Researcher: Which surface of the target does this nanobody cover? The target is HypA from Gemmatimonadota, a nickel metallochaperone for hydrogenase maturation.

Its sequence is: MHEMSLALEVCRIAKRHVSREQLEQIVEVGIEVGDQSGVEPDSLEFWLESMLTTPPFKQGRPVITRVRGDVLRVSYLEVDDGRPDD

The starting nanobody is: QVQLVESGGGVVQPGRSLRLSCAASGFTSSNDVMGWYRQAPGKQRELVALINSNTGNTYYADSVKGRFTISRDNSKNTMYLQMNSLKPEDTAVYYCAKRFLGEDLTITIVWGQGTQVTVSS

Computed backbone of the complex, before any changes:
Amino acid sequence: MHEMSLALEVCRIAKRHVSREQLEQIVEVGIEVGDQSGVEPDSLEFWLESMLTTPPFKQGRPVITRVRGDVLRVSYLEVDDGRPDD
Amino acid sequence: QVQLVESGGGVVQPGRSLRLSCAASGFTSSNDVMGWYRQAPGKQRELVALINSNTGNTYYADSVKGRFTISRDNSKNTMYLQMNSLKPEDTAVYYCAKRFLGEDLTITIVWGQGTQVTVSS
């Protein structure tokens, strides 16, 4: 399985679940990766780090949780309106 | 138009080293990922190493960790793969690649033409 294609699908999920303005406000994307999933977590992390900091995203980072079983899921999106001087 | 040209391949004995180069031309880079892939006879092309051009973060396939090092010289727009402790199973055509992510989440890939590495007694 190509971890780049999986990272792209994670980005598409995020795009469907927040407003366009919120894409640049995503600071964290939680992903659960199972030990029977066939996914290499370090490769997935590399691609997500790259994609979540590239437009339309800005400042996102992946947080990968290793779990047991055949699991691959986006567990949360953290959005921060994040402007200093609020 | 972006072009990628690999060099540095050759025939070497096991345990020796080679350094591959990938020169990019014809492009003002907005890319954030470059990498090396290889294809052995009768096998599918496989990922060897990746580098994020902006952060310097790297990734290596398990089969090459500790033996291969990917790097980039920003002043020369050139990526390198230092291959140490070469084994017969490293024999392959090595390709460099550059990946672009568009704002519409479209990925474009540019490949080099490849350079042959043969590790044999």

Modeller: It covers a mostly helical surface, where target F46 and W47 lie among nonpolar M4, L8 and M51 and polar residues such as R12, D42 and E49. Numbering runs sequentially along each chain, without an antibody scheme. All structures and substitution effects here are computed predictions, not measurements.

Researcher: What does L105I do in the binder's CDR3?

Modeller: L105 rests against target C11 and R12. The substitution is predicted to be beneficial, and this candidate becomes the running best. I105 makes no consistent contact with the target, so the contacts do not explain the gain.

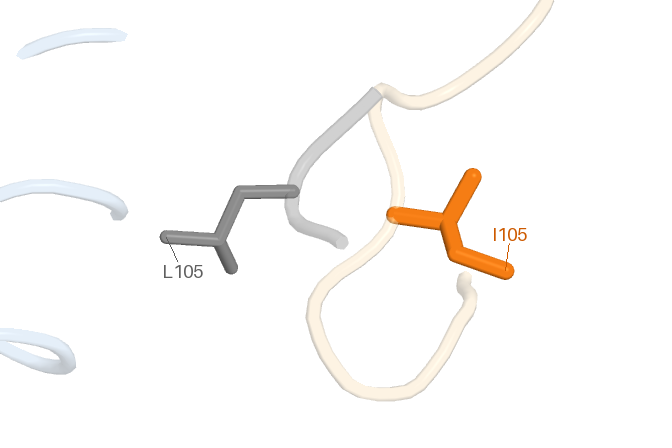
L105I, with the old side chain gray and the new one orange; target residues, blue in close-ups, are too distant to appear here. Dashes in these pictures mark polar contacts in a single prediction; the text counts only contacts that most of the models share.

Researcher: And D104I, next door?

Modeller: Binder D104 forms a salt bridge with target K15. Computed binding goes down sharply, and the nanobody can no longer be placed reliably. Isoleucine cannot pair with lysine's positive charge, which probably accounts for the loss.

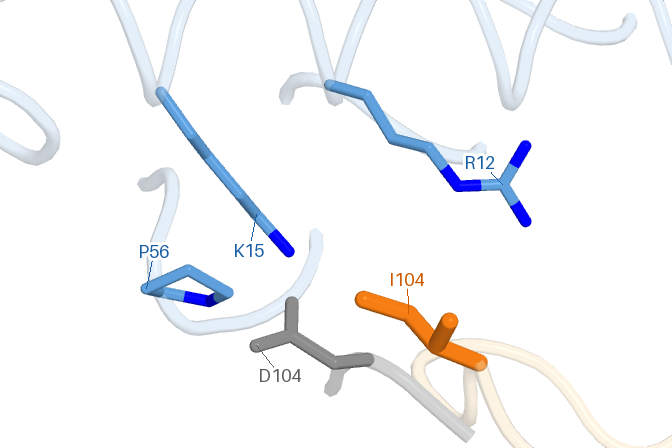
D104I overlaid on the earlier pose, with target R12, K15 and P56.

Researcher: What about R99K/E103V, both in CDR3?

Modeller: R99 lies against target M4 and W47, while E103 grazes target K15, P55 and P56. The predicted effect is strongly negative, leaving no dependable pose. Lysine lacks arginine's flat end group, which can suit a tryptophan ring, and valine removes a negative charge near target K15. Either could be responsible.

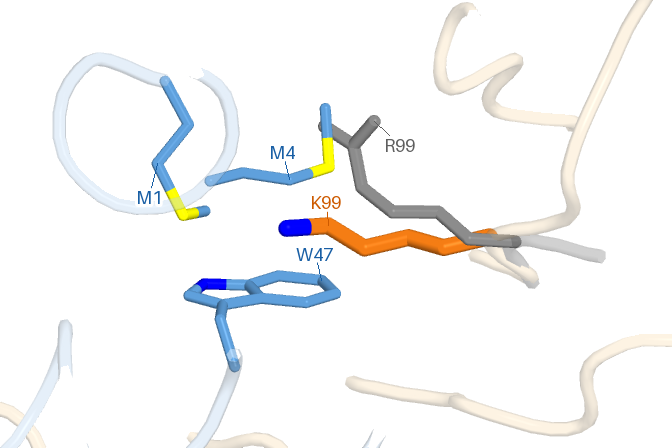
R99K overlaid on the earlier pose, with target M1, M4 and W47.

Researcher: How does I51L/D104G fare?

Modeller: I51, in CDR2, only brushes target F46, and D104 pairs with target K15. This candidate is far less likely to bind, by the model, and its placement is uncertain. Given D104I, I suspect the missing salt bridge, although the two substitutions are not separated here.

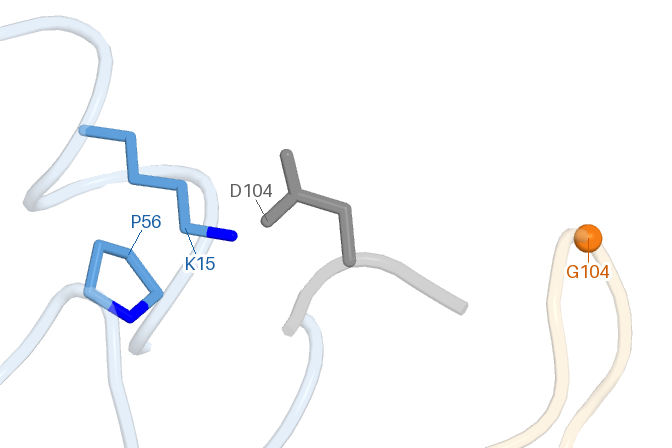
D104G overlaid on the earlier pose, with target K15 and P56.

Researcher: What happens with Y59R in CDR2?

Modeller: Y59 sits against target D42, S43 and F46. Predicted affinity is much lower, with no trustworthy complex. Arginine might seem a good partner for target D42, but this spot probably depends on a ring fitting against target F46.

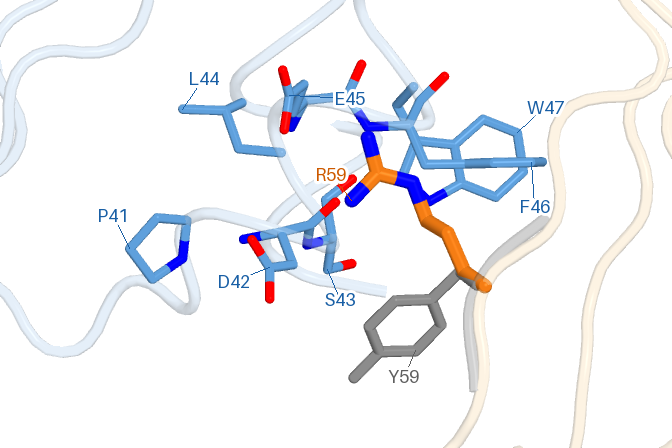
Y59R overlaid on the earlier pose, with target residues including D42, S43 and F46.

Researcher: And N31F/L50S?

Modeller: N31, in CDR1, touches and hydrogen-bonds to target T54, while L50, in CDR2, covers target F46 and W47. The pair is predicted to be highly deleterious, and no clear pose emerges. Small, polar serine may leave those rings poorly covered, but this candidate cannot tell us which substitution is at fault.

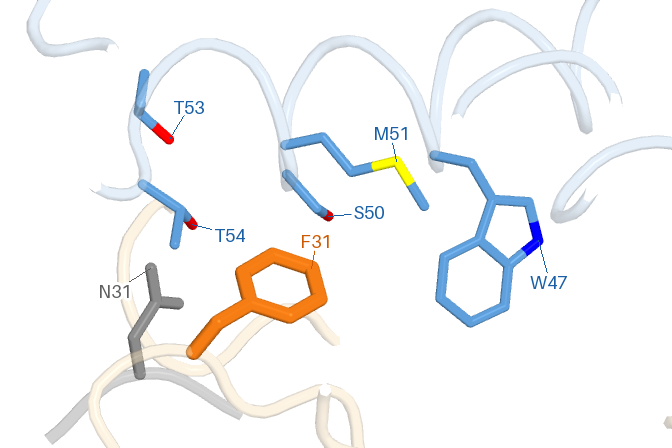
N31F overlaid on the earlier pose, with target W47, S50, M51 and T54.

Researcher: What does N52Y do?

Modeller: N52, in CDR2, contacts target F46 and hydrogen-bonds to target S50. Computed binding falls steeply, without a settled pose. Tyrosine is probably too large to fit here while preserving that hydrogen bond.

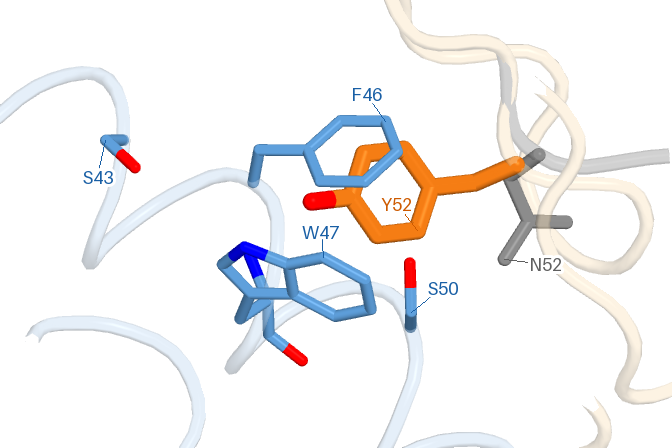
N52Y overlaid on the earlier pose, with target F46, W47 and S50.

Researcher: How about T55V, in the same loop?

Modeller: T55 just reaches target T53. The substitution is predicted to be neutral and is not kept. V55 lightly touches target E49 and T53, and binder N57 gains packing against target F46 and a hydrogen bond to its backbone. The threonine hydroxyl seems to contribute little.

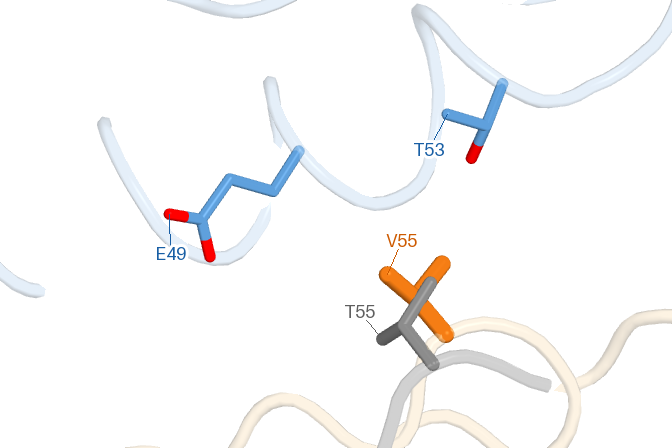
T55V beside target E49 and T53.

Researcher: What about N52D/G102L?

Modeller: N52 meets target F46 and S50, and G102, in CDR3, skims target T54 and P55. The predicted effect is large and negative, with no reliable arrangement of the chains. Aspartate may be repelled by target E49, or leucine may crowd a loop that needs glycine's flexibility.

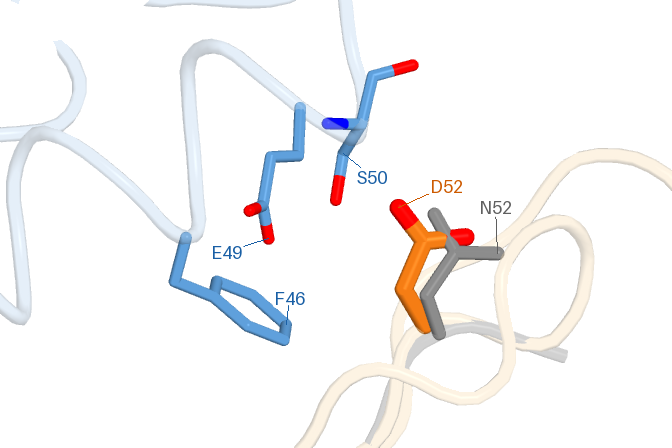
N52D overlaid on the earlier pose, with target F46, E49 and S50.

Researcher: And I51W?

Modeller: I51 has only marginal contact with target F46. Predicted affinity is about the same, so the running best stays. W51 is just as marginal, suggesting that this side chain matters little to the interface. Elsewhere, binder N57 meets target F46, binder I105 meets target T54, and binder D62 approaches the like-charged target E40.

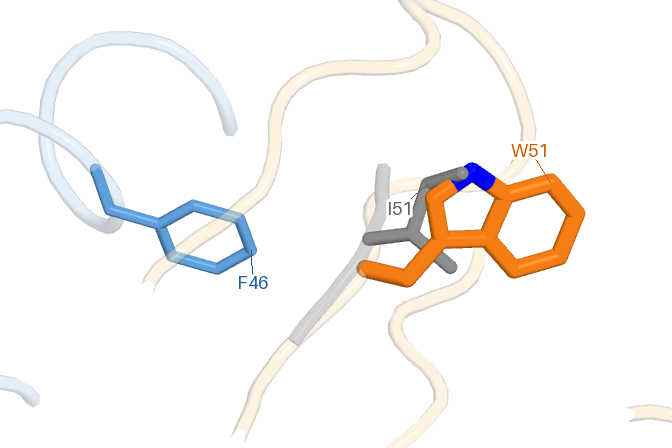
I51W beside target F46.

Researcher: What does L50S do by itself?

Modeller: L50 lies across target F46 and W47. Computed binding goes far down, and the pose becomes uncertain. This substitution could therefore account for the N31F/L50S result, probably by removing nonpolar cover from the two rings.

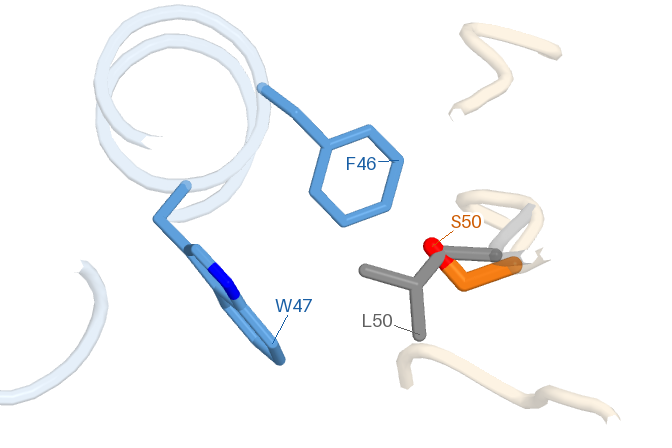
L50S overlaid on the earlier pose, with target F46 and W47.

Researcher: How does I51F/D104G compare?

Modeller: I51 grazes target F46, and D104 bridges to target K15. By the model, binding is much less likely, and no convincing complex forms. Since position 51 tolerates tryptophan and all three candidates lacking D104 fare badly, losing the aspartate is the likelier cause.

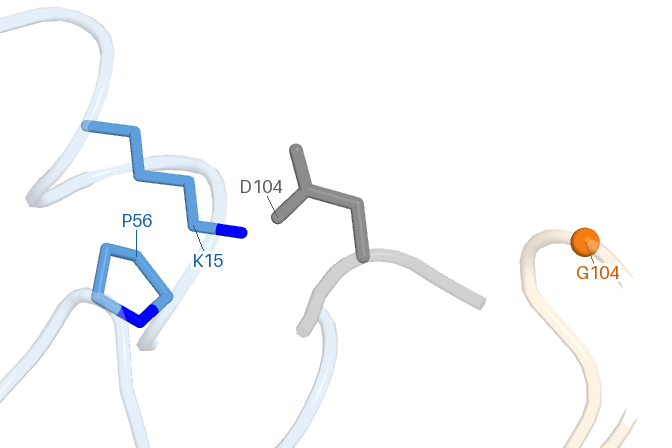
D104G overlaid on the earlier pose, beside target K15 and P56.

Researcher: What about N31F/I105L?

Modeller: N31 touches and hydrogen-bonds to target T54, while I105 has no steady partner. Predicted affinity is higher, and both substitutions enter the running best, returning position 105 to its starting leucine.

F31 spreads over target W47, S50, M51 and T54, and L105 lies against target C11, R12 and K15. Binder L101 shifts from target S50 to M51, binder N57 meets target F46, and binder E103 gains a backbone hydrogen bond with target K15. Trading a polar contact for a ring's broad packing plausibly drives the gain, especially as leucine ranks below isoleucine when N31 is present, but neither substitution is isolated here.

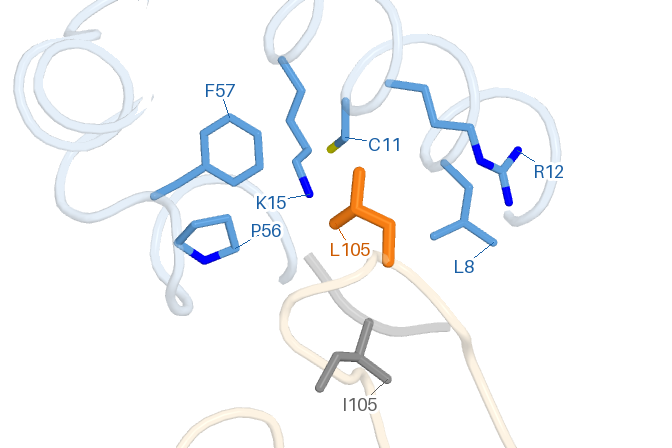
I105L with the old binder overlaid on the new pose, near target C11, R12 and K15.

Researcher: And L50S/R99Y?

Modeller: L50 covers target F46 and W47, and R99 contacts target M4 and W47. Together the substitutions are predicted to be neutral, and neither is carried forward. Binder S50 touches only target F46, Y99 keeps the arginine's partners, and binder E103 loses a salt bridge to target R20. Either F31 or Y99 might be compensating for the serine, since both rings reach target W47.

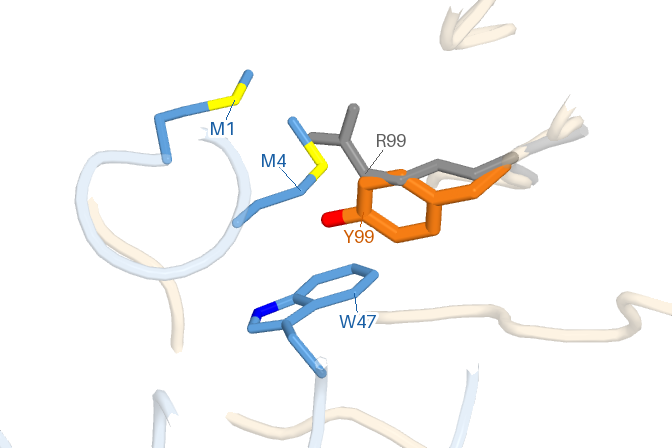
R99Y beside target M1, M4 and W47.

Researcher: What does L101D do in CDR3?

Modeller: L101 rests on target M51. The substitution is predicted to be severely deleterious, with no credible pose. Burying a charge against methionine probably costs hydration while giving up nonpolar packing.

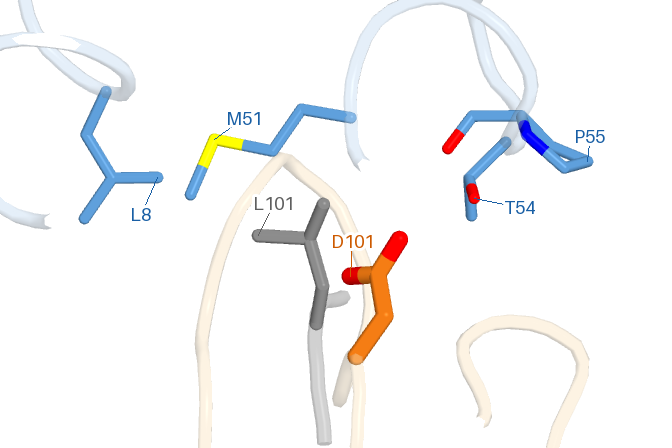
L101D beside target L8, M51, T54 and P55.

Researcher: How does L50S alone fare on the present running best?

Modeller: L50 still contacts target F46 and W47. Predicted affinity drops a long way, and the binder has no dependable placement. So F31 is not enough to make serine acceptable. This candidate differs from L50S/R99Y only at position 99, which points to tyrosine as the compensation, perhaps through better coverage of target W47.

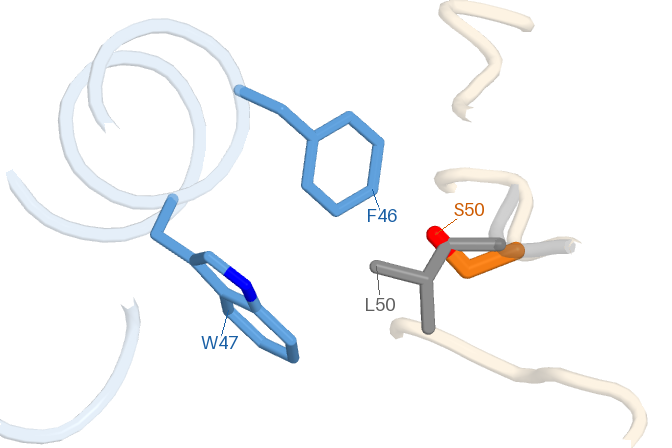
L50S overlaid on the earlier pose, beside target F46 and W47.

Researcher: What about I109A in CDR3?

Modeller: I109 has no lasting contact with the target. Computed binding goes up, and the substitution joins the running best. A109 has no such contact either, so the interface offers no explanation. A smaller side chain might let the loop settle differently, but that is conjecture.

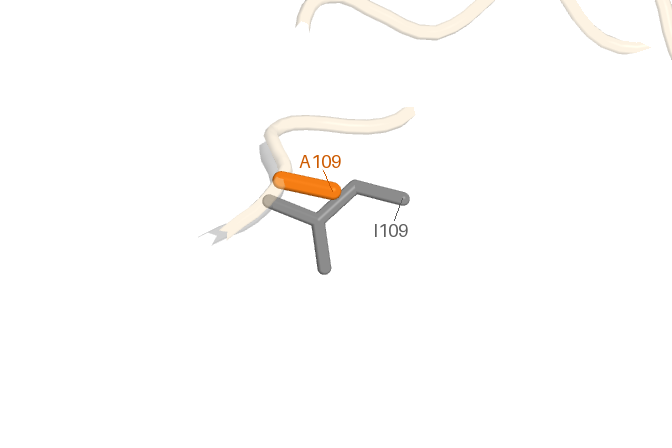
I109A, with no target residue close enough to draw.

Researcher: And F31I?

Modeller: F31 spans target W47, S50, M51 and T54. The predicted effect is strongly negative, so phenylalanine stays. I31 reaches only target S50, although binder L105 gains packing against target K15 and P56. Being nonpolar is apparently insufficient here, and the ring's reach and flat face seem to matter.

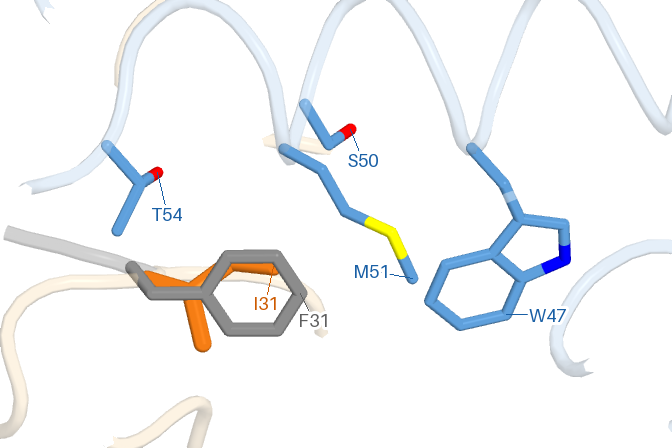
F31I beside target W47, S50, M51 and T54.

Researcher: Which design is best overall?

Modeller: The one carrying N31F/I109A relative to the start. Its predicted affinity is far higher than the starting design's, though confidence in the modelled interface is only moderate.

Its sequence is: QVQLVESGGGVVQPGRSLRLSCAASGFTSSFDVMGWYRQAPGKQRELVALINSNTGNTYYADSVKGRFTISRDNSKNTMYLQMNSLKPEDTAVYYCAKRFLGEDLTITAVWGQGTQVTVSS

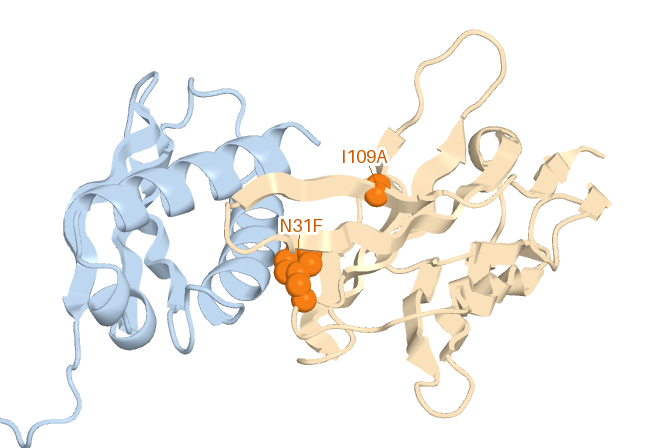
The whole final complex, with the target pale blue, the binder pale orange and the changed side chains, F31 and A109, as orange spheres.

Researcher: What does this target want from a binder?

Modeller: The predictions favor broad coverage of target F46, W47 and M51. On the binder, that means an aromatic ring at 31, leucine at 50 and 101, and tyrosine at 59. Arginine serves at 99, where tyrosine offsets serine at 50 but is untested alone. Binder V33 also covers the target's rings, and binder I107 covers target M4 and L8, though neither is varied.

Around that core, the predictions favor specific polar partners: binder N52 for target S50, and binder D104 for target K15. In the best model, binder N57 also hydrogen-bonds to target E49, and binder E103 pairs with target R20. Binder positions 51 and 55 tolerate the single substitutions tried, 105 accommodates leucine or isoleucine, and alanine is preferred to isoleucine at 109.

On the binder, the predictions argue against losing the ring at 31, the aspartate at 104 or the compact side chain at 52, and against arginine at 59, aspartate at 101 or an uncompensated serine at 50.